Nanobody design against Halomonas peptidase S1

A strand tyrosine, offering both an aromatic face and a hydroxyl group, was the most distinctive residue of the site on this target, peptidase S1 from Halomonas (possibly a single domain of it). The binder was a 118-residue nanobody. All structures and binding effects were predicted by computer, and none was measured.

Target sequence: MVAIQGKQGRHAWMGALVGAGLMLVGVSGAQANDLNWQATPTYGSVSLSSGFMPDPHQVSLSAGGSTQVTSSLGSGCAGYVHGGAPDVDLYYDAGSLPLHIYVESQTDTTLVINAPDGRWYCNDDAIGLDPMVSFPKAQSGMYNIWVGVWGSSDLRSATLNFTEITPR

Starting nanobody: EVQLQASGGGLVQPGGSLRLSCAASGITSPLKFPSWYRQAPGKQREVVATIILNGRTTYQDSVEGRFTISRDMAKNTVYLQMNSLKPEDTAVYFCNALSSDSYDDHYWGQGTQVTVSS

The two are predicted to dock like this:
């Protein structure tokens, strides 16, 4: 059985093999395909180079959406996001400093990030804490970022922060 | 409106070589962060190579030493020279960049299939 879980934003994904016969697209990883990393990010793209100013770089957004993220995507992944597009794409030119990505909101938000290596990095920290994902040895490239809401599909105001200064 | 179109894929034997091209249209300014990505069936996309600020290049560990990203500024084209190809390099290859005129990354053209099999 082959599961096809295509989100067809600007672009259709078809896995093709050489030869004739039944060419079915979409093998393992179907749940990850519900988050459309190729779509134009709802709140735009940010380009930052290590040493950027101002630090933190901030983006205001509405967190949430109707797509439920679960731990099947990755450790710490949770919440409701807009699966049709990332909230923000970060294009980062990394240096030697760590990169921290965190969310500030009056509500319980979650953070879901697809890094340049295609891995998912998530955080849904305890009630009262802002979620943060840290990259001590950040890769240069595109990061697709979703900011979710814990426990409901309601939309909530939030600020997404990028910093190379360890928050405390 | 920026459009990127990857080409140059094909079927090759292990140890073979291919050269991919990514032609940009709808832009007169140099691309920022021109990159090659790949995605195998059922897997997430991953970055392969990037030209970062100052023209330096970065590579995924598994391709460093085998792949070379380059660009031709006059043709507004980005290349990926792929040597010593392995079966695990089998994927659809895509290019992506930011426009110098805006920070929109709307245009992921169709990718080009690379298949490495004996």
């Amino acid at each position: 059985m082959v599961a096809i879980q295509g989100k067809q934003g600007r672009h259709a994904w078809m896995g093709a093999l050489v030869g004739a016969g039944l060419m079915l697209v979409g093998v393992s990883g179907a749940q990850a395909n519900d988050l459309n990393w190729q779509a134009t990010p709802t709140y735009g793209s940010v380009s930052l180079s290590s040493g950027f100013m101002p630090d933190p770089h901030q983006v205001s957004l509405s967190a949430g959406g109707s797509t439920q993220v679960t731990s099947s995507l990755g450790s710490g992944c949770a919440g409701y996001v807009h699966g049709g597009a990332p909230d923000v794409d970060l294009y980062y030119d990394a240096g030697s400093l760590p990169l921290h990505i965190y969310v500030e909101s009056q509500t319980d938000t979650t953070l879901v990030i697809n890094a340049p290596d295609g891995r998912w990095y998530c955080n849904d920290d305890a009630i009262g804490l802002d979620p943060m994902v840290s990259f001590p040895k950040a890769q240069s490239g595109m990061y697709n970022i979703w900011v979710g809401v814990w426990g409901s599909s309601d939309l909530r105001s939030a600020t997404l922060n990028f910093t190379e200064i360890t928050p405390r | 409106e920026v459009q990127l179109q990857a080409s140059g894929g094909g079927l090759v034997q292990p140890g073979g070589s291919l050269r991919l091209s990514c032609a940009a249209s709808g832009i007169t300014s140099p691309l920022k962060f021109p990159s090659w990505y790949r995605q195998a069936p059922g897997k997430q996309r991953e970055v392969v190579a990037t030209i970062i600020l100052n023209g330096r290049t970065t590579y995924q560990d598994s391709v460093e030493g085998r792949f070379t990203i380059s660009r031709d500024m006059a043709k507004n084209t980005v290349y990926l020279q792929m040597n010593s190809l392995k079966p695990e390099d089998t994927a659809v290859y895509f290019c992506n960049a930011l426009s110098s005129d805006s920070y929109d990354d709307h245009y992921w053209g169709q990718g080009t299939q690379v298949t490495v099999s004996s």

Numbering runs sequentially along each chain, not by an antibody scheme. That tyrosine, the target's Tyr91, initially met the binder's Phe33, Asn96 and Leu98. Nearby, binder Ile52 and Arg56 met target Asp93, while framework residues lay against target Trp37 and the stretch from Asn114 to Gly118. Every edit below was made in the binder, on the running best.

1. With Tyr103Ser introduced, predicted affinity for the target held roughly steady. This CDR3 tyrosine had rested against target Ser45 and hydrogen-bonded to it through the backbone, whereas serine made no lasting contact. Those interactions apparently contributed little, and the starting design remained the running best.

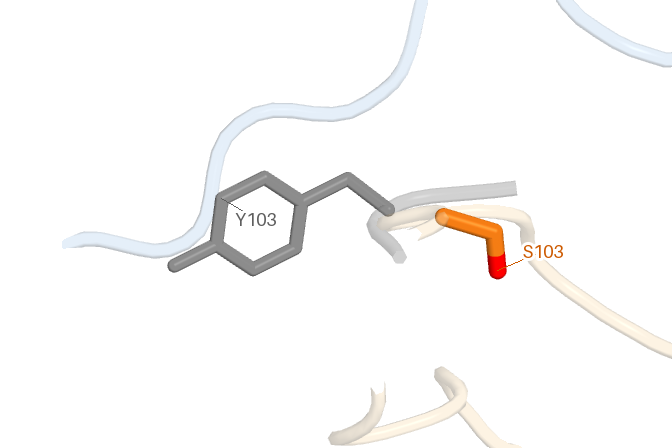
Tyr103Ser, with the old binder overlaid on the new pose and no target residue near enough to draw; close-ups show old side chains in gray, new ones in orange and target residues in blue. Only one of the repeated predictions is pictured each time, with dashes for its possible hydrogen bonds; the discussion ignores those that don't recur across predictions.

2. Leu98Ile + Tyr107Val was tried in CDR3; binding dropped, per the model. Leu98 had lain against target Tyr91, while Tyr107 had no persistent partner. The mutant could not be placed reliably and was set aside. Isoleucine's branching near the backbone may have fitted the ring less well, but either edit could have been responsible.

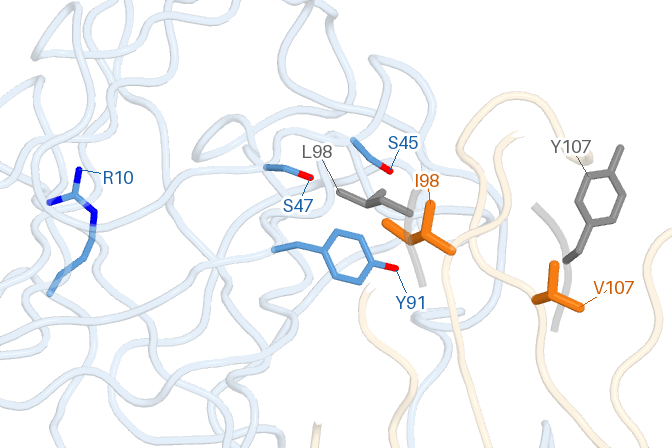
Leu98Ile + Tyr107Val, with target Ser45, Ser47 and Tyr91.

3. Lys32Gly + Leu53Phe was a predicted regression from the running best. Lys32 in CDR1 had only grazed target Ser47, and Leu53 in CDR2 had brushed Ser49 and Asp93. Such faint contacts did not explain the loss, and the mutant's position on the target was uncertain. Neither edit was kept.

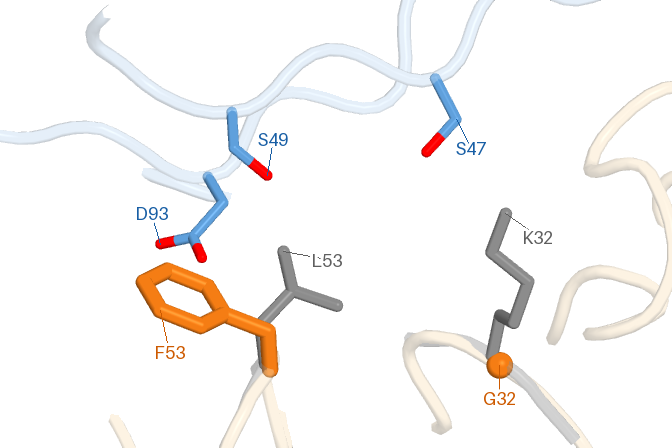
Lys32Gly + Leu53Phe, overlaid on the earlier pose, with target Ser47, Ser49 and Asp93.

4. With Phe33Met in CDR1, computed affinity fell. The phenylalanine had covered target Tyr91, Tyr92 and Asp93; with methionine, no dependable binding geometry emerged. A flexible chain probably could not replace a flat, rigid ring on this stretch, and Phe33 stayed.

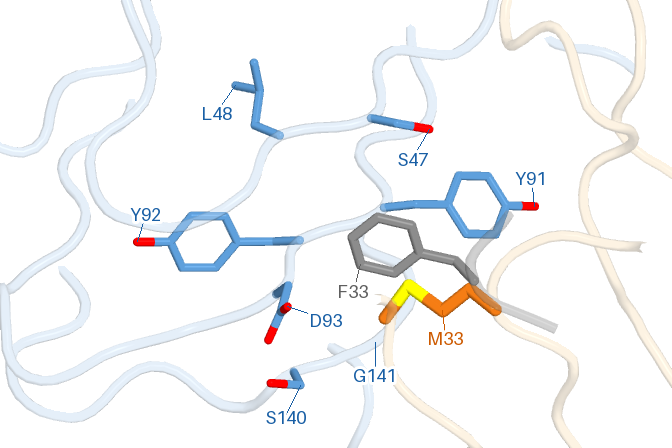
Phe33Met, with target residues including Tyr91, Tyr92 and Asp93.

5. Phe33Leu was tried next; modelled binding dropped. Leucine preserved the hydrophobic character facing target Tyr91 through Asp93, yet it too left the complex poorly defined and was discarded. Together with methionine, it suggested that ring shape mattered beyond greasiness alone.

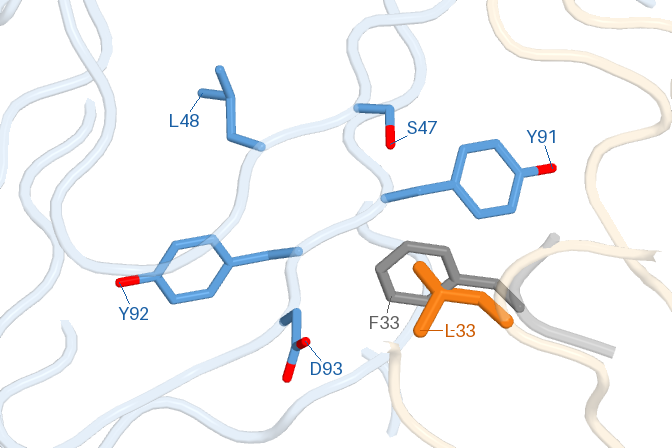
Phe33Leu, with target Ser47, Leu48, Tyr91, Tyr92 and Asp93.

6. His106Lys, in CDR3, was a predicted improvement on the running best. Histidine had simply leaned on target Thr40. Lysine formed a salt bridge with Asp89, hydrogen-bonded to the backbone of Trp37 and Ala39, and lay against Met142. Its long, positively charged side chain seemed well matched to a spot combining a carboxylate with backbone carbonyls. The edit was carried forward.

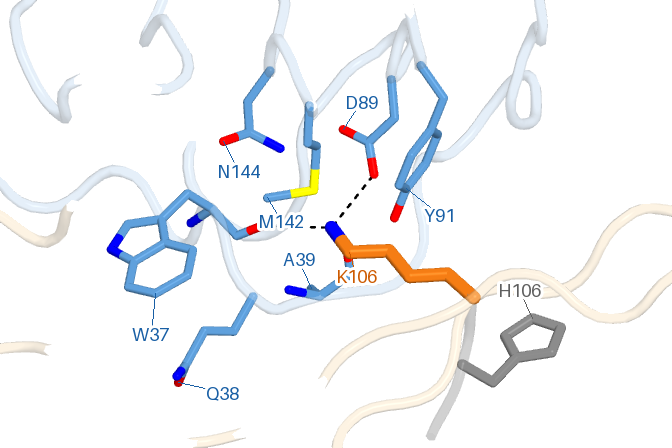
His106Lys, with target residues including Trp37, Ala39, Asp89 and Met142.

7. With Phe33Asn introduced, predicted affinity fell sharply. The ring that had spanned target Tyr91 through Asp93 became a small polar amide, and the mutant had no trustworthy placement. Losing both aromatic shape and hydrophobic surface plausibly explained the size of the drop. The His106Lys design remained the running best.

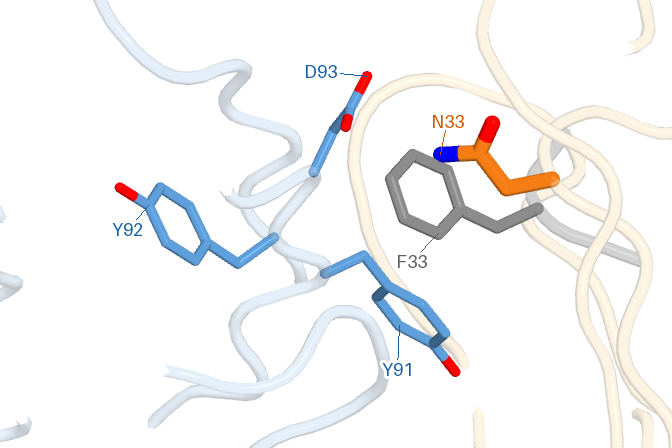
Phe33Asn, overlaid on the earlier pose, with target Tyr91, Tyr92 and Asp93.

8. Ile52Thr was tried in CDR2; binding rose markedly, per the model. Isoleucine had pressed a nonpolar side chain against target Asp93. Threonine kept the contact and added a hydrogen bond, probably making it a better neighbor for the carboxylate. Elsewhere, binder Arg45 picked up hydrogen bonds to the backbone of target Ala115 and Pro116, and binder Leu53 settled against target Ser47. This mutant became the running best.

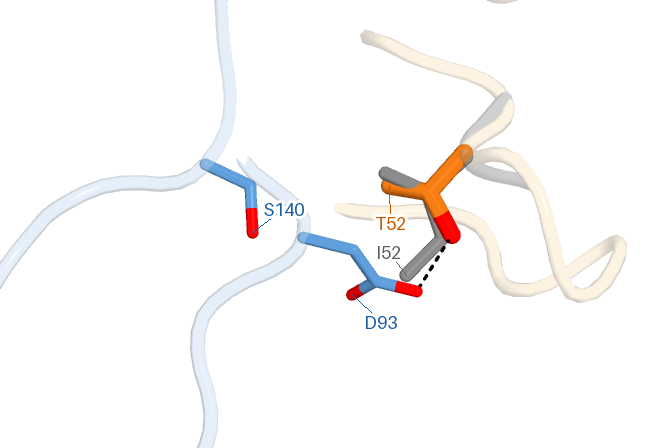
Ile52Thr, with the old binder overlaid on the new pose, beside target Asp93 and Ser140.

9. Thr58Ser + Asp104Leu was a computed gain over the running best. Position 58 in CDR2 only skimmed target Ser140 with either residue, while in CDR3 Leu104 sat against target Ser45, which aspartate had scarcely reached. The binder shifted: its Lys32 came to rest on target Ser47, and its Lys106 added a hydrogen bond to the backbone of target Gln38. In exchange, its Thr52 and Asn54 lost their hydrogen bonds to target Asp93, and its Leu53 lost its hold on Ser47. Leucine's added contact may have helped, but the edits were not tested separately. Both were kept.

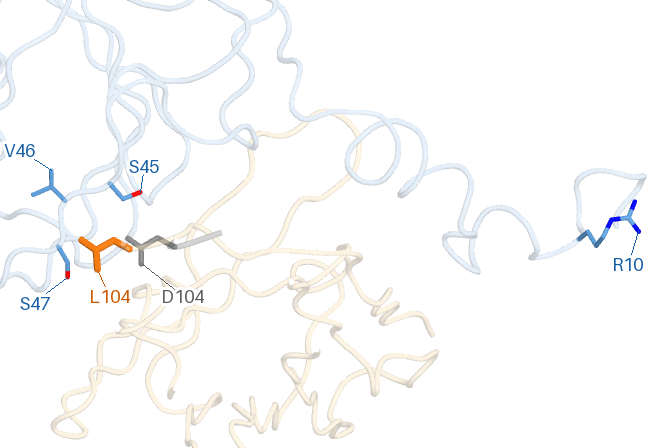
Asp104Leu, with target Arg10, Ser45, Val46 and Ser47.

10. With Ser29Thr + Leu98Asn introduced, modelled affinity fell steeply. Position 29 in CDR1 had no stable partner before or after. Leu98 had spanned target Ser45 and Tyr91, whereas asparagine retained only Tyr91. As the binder moved, its Asn96 stopped packing against Tyr91 and its Arg45 lost the bonds to the backbone of target Ala115 and Pro116. Removing leucine's nonpolar surface was the likelier cause, though it was not isolated. The pair was rejected.

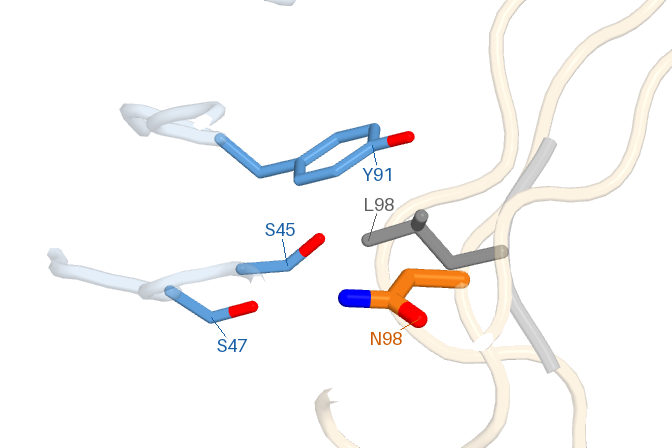
Leu98Asn, with target Ser45, Ser47 and Tyr91.

11. Ser58Thr + Lys106Glu was tried; binding dropped heavily, per the model, and the pair was not kept. The first edit restored threonine at a marginal contact with target Ser140. The second put a negative charge where lysine had engaged target Asp89 and the backbone of Trp37 through Ala39. No convincing complex was obtained. Repulsion from Asp89 was a reasonable explanation, although the reversion may have contributed.

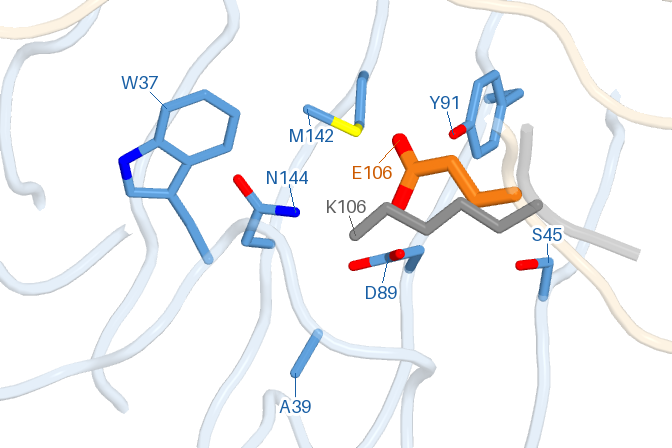
Lys106Glu, overlaid on the earlier pose, with target residues including Trp37, Ala39 and Asp89.

12. Asn96Gly + Lys106Val was a large predicted step back from the running best. Glycine removed the CDR3 side chain that had touched and hydrogen-bonded to target Tyr91, and valine had neither the reach nor the charge to pair with target Asp89. The mutant's placement was unreliable, and the loss could not be divided between the edits. Both were dropped.

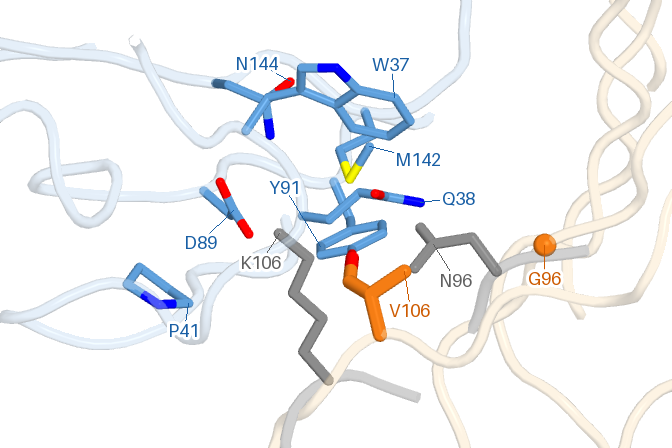
Asn96Gly + Lys106Val, with target residues including Trp37, Gln38, Asp89 and Tyr91.

13. With Thr52Ile + Lys106Gln introduced, computed affinity fell a long way. Isoleucine returned a nonpolar group to the position facing target Asp93, while glutamine could donate hydrogen bonds but not form lysine's salt bridge with target Asp89. The model gave no firm arrangement for the complex. Since this mutant also undid a large earlier gain, it did not isolate the value of the charge. The running best stood.

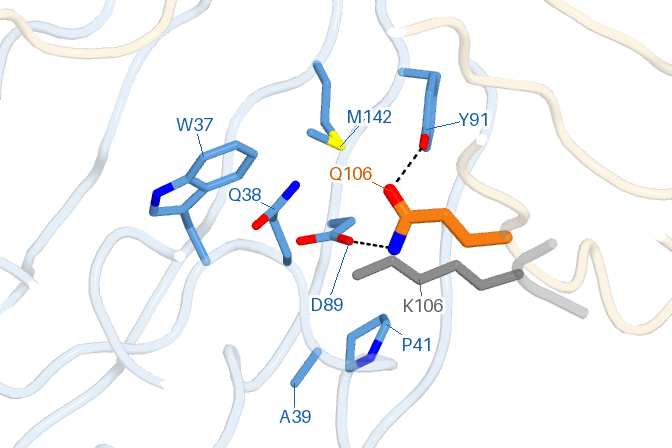
Lys106Gln, with target residues including Trp37, Gln38, Ala39 and Asp89.

14. Arg56Lys was tried in CDR2; binding held about level, per the model. Although the binder shifted, lysine reproduced arginine's packing and salt bridge with target Asp93 and its hydrogen bond to the backbone of Ala94. Either long, positive side chain apparently served here. Arg56 was retained.

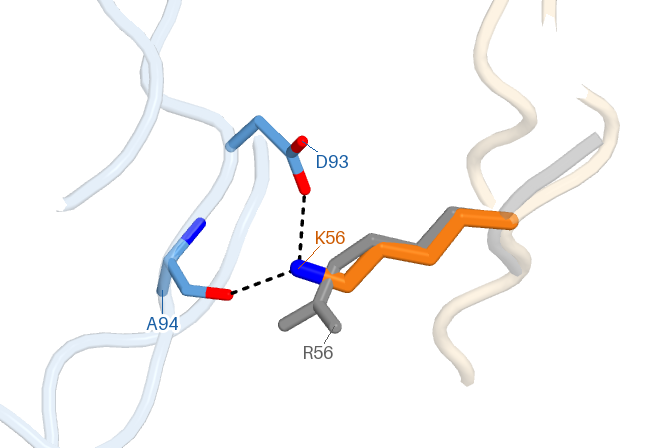
Arg56Lys, with the old binder overlaid on the new pose, beside target Asp93 and Ala94.

15. Lys32Arg was a major predicted regression from the running best. Lysine had lain against target Ser47, which arginine hardly reached. Binder Arg45 and Lys106 also lost their hydrogen bonds to the backbone of target Pro116 and Gln38, respectively. The charge was unchanged, so the bulkier guanidinium group may have disturbed how the binder sat. The edit was discarded.

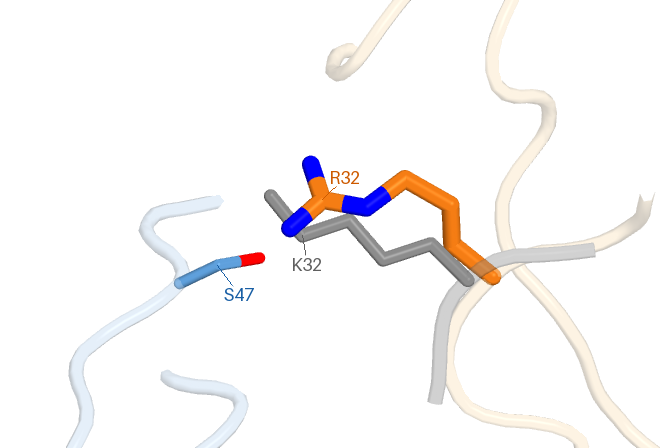
Lys32Arg, with target Ser47.

The best design overall was mutant 9, carrying Ile52Thr + Thr58Ser + Asp104Leu + His106Lys. It was predicted to bind far better than the starting nanobody, with a confidently modelled interface.

Final sequence: EVQLQASGGGLVQPGGSLRLSCAASGITSPLKFPSWYRQAPGKQREVVATITLNGRTSYQDSVEGRFTISRDMAKNTVYLQMNSLKPEDTAVYFCNALSSDSYLDKYWGQGTQVTVSS

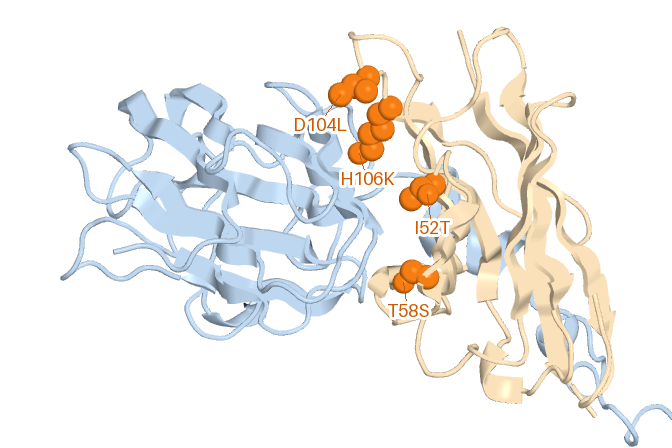
The whole final complex, with the target pale blue, the binder pale orange and the side chains that differ from the start as orange spheres.

Around the target's Tyr91, the predictions favored an aromatic ring at binder position 33, supported by Asn96 and Leu98, although those two were changed only alongside other edits. The target's acidic residues were best met by lysine at 106, reaching Asp89 and the Trp37 to Ala39 backbone, and by small, polar threonine at 52 with arginine or lysine at 56, facing Asp93. Binder Lys32 suited target Ser47, and Leu104, introduced together with Ser58, covered target Ser45; Tyr103 appeared dispensable in the starting design. The framework, never edited, supplied much of the remaining interface, notably through Arg45, Val47 and Trp108.

The predictions argued against nonaromatic residues at 33, isoleucine at 52 and arginine at 32. On the less direct evidence of paired edits, they also disfavored replacing Leu98 or putting an acidic or neutral side chain at 106.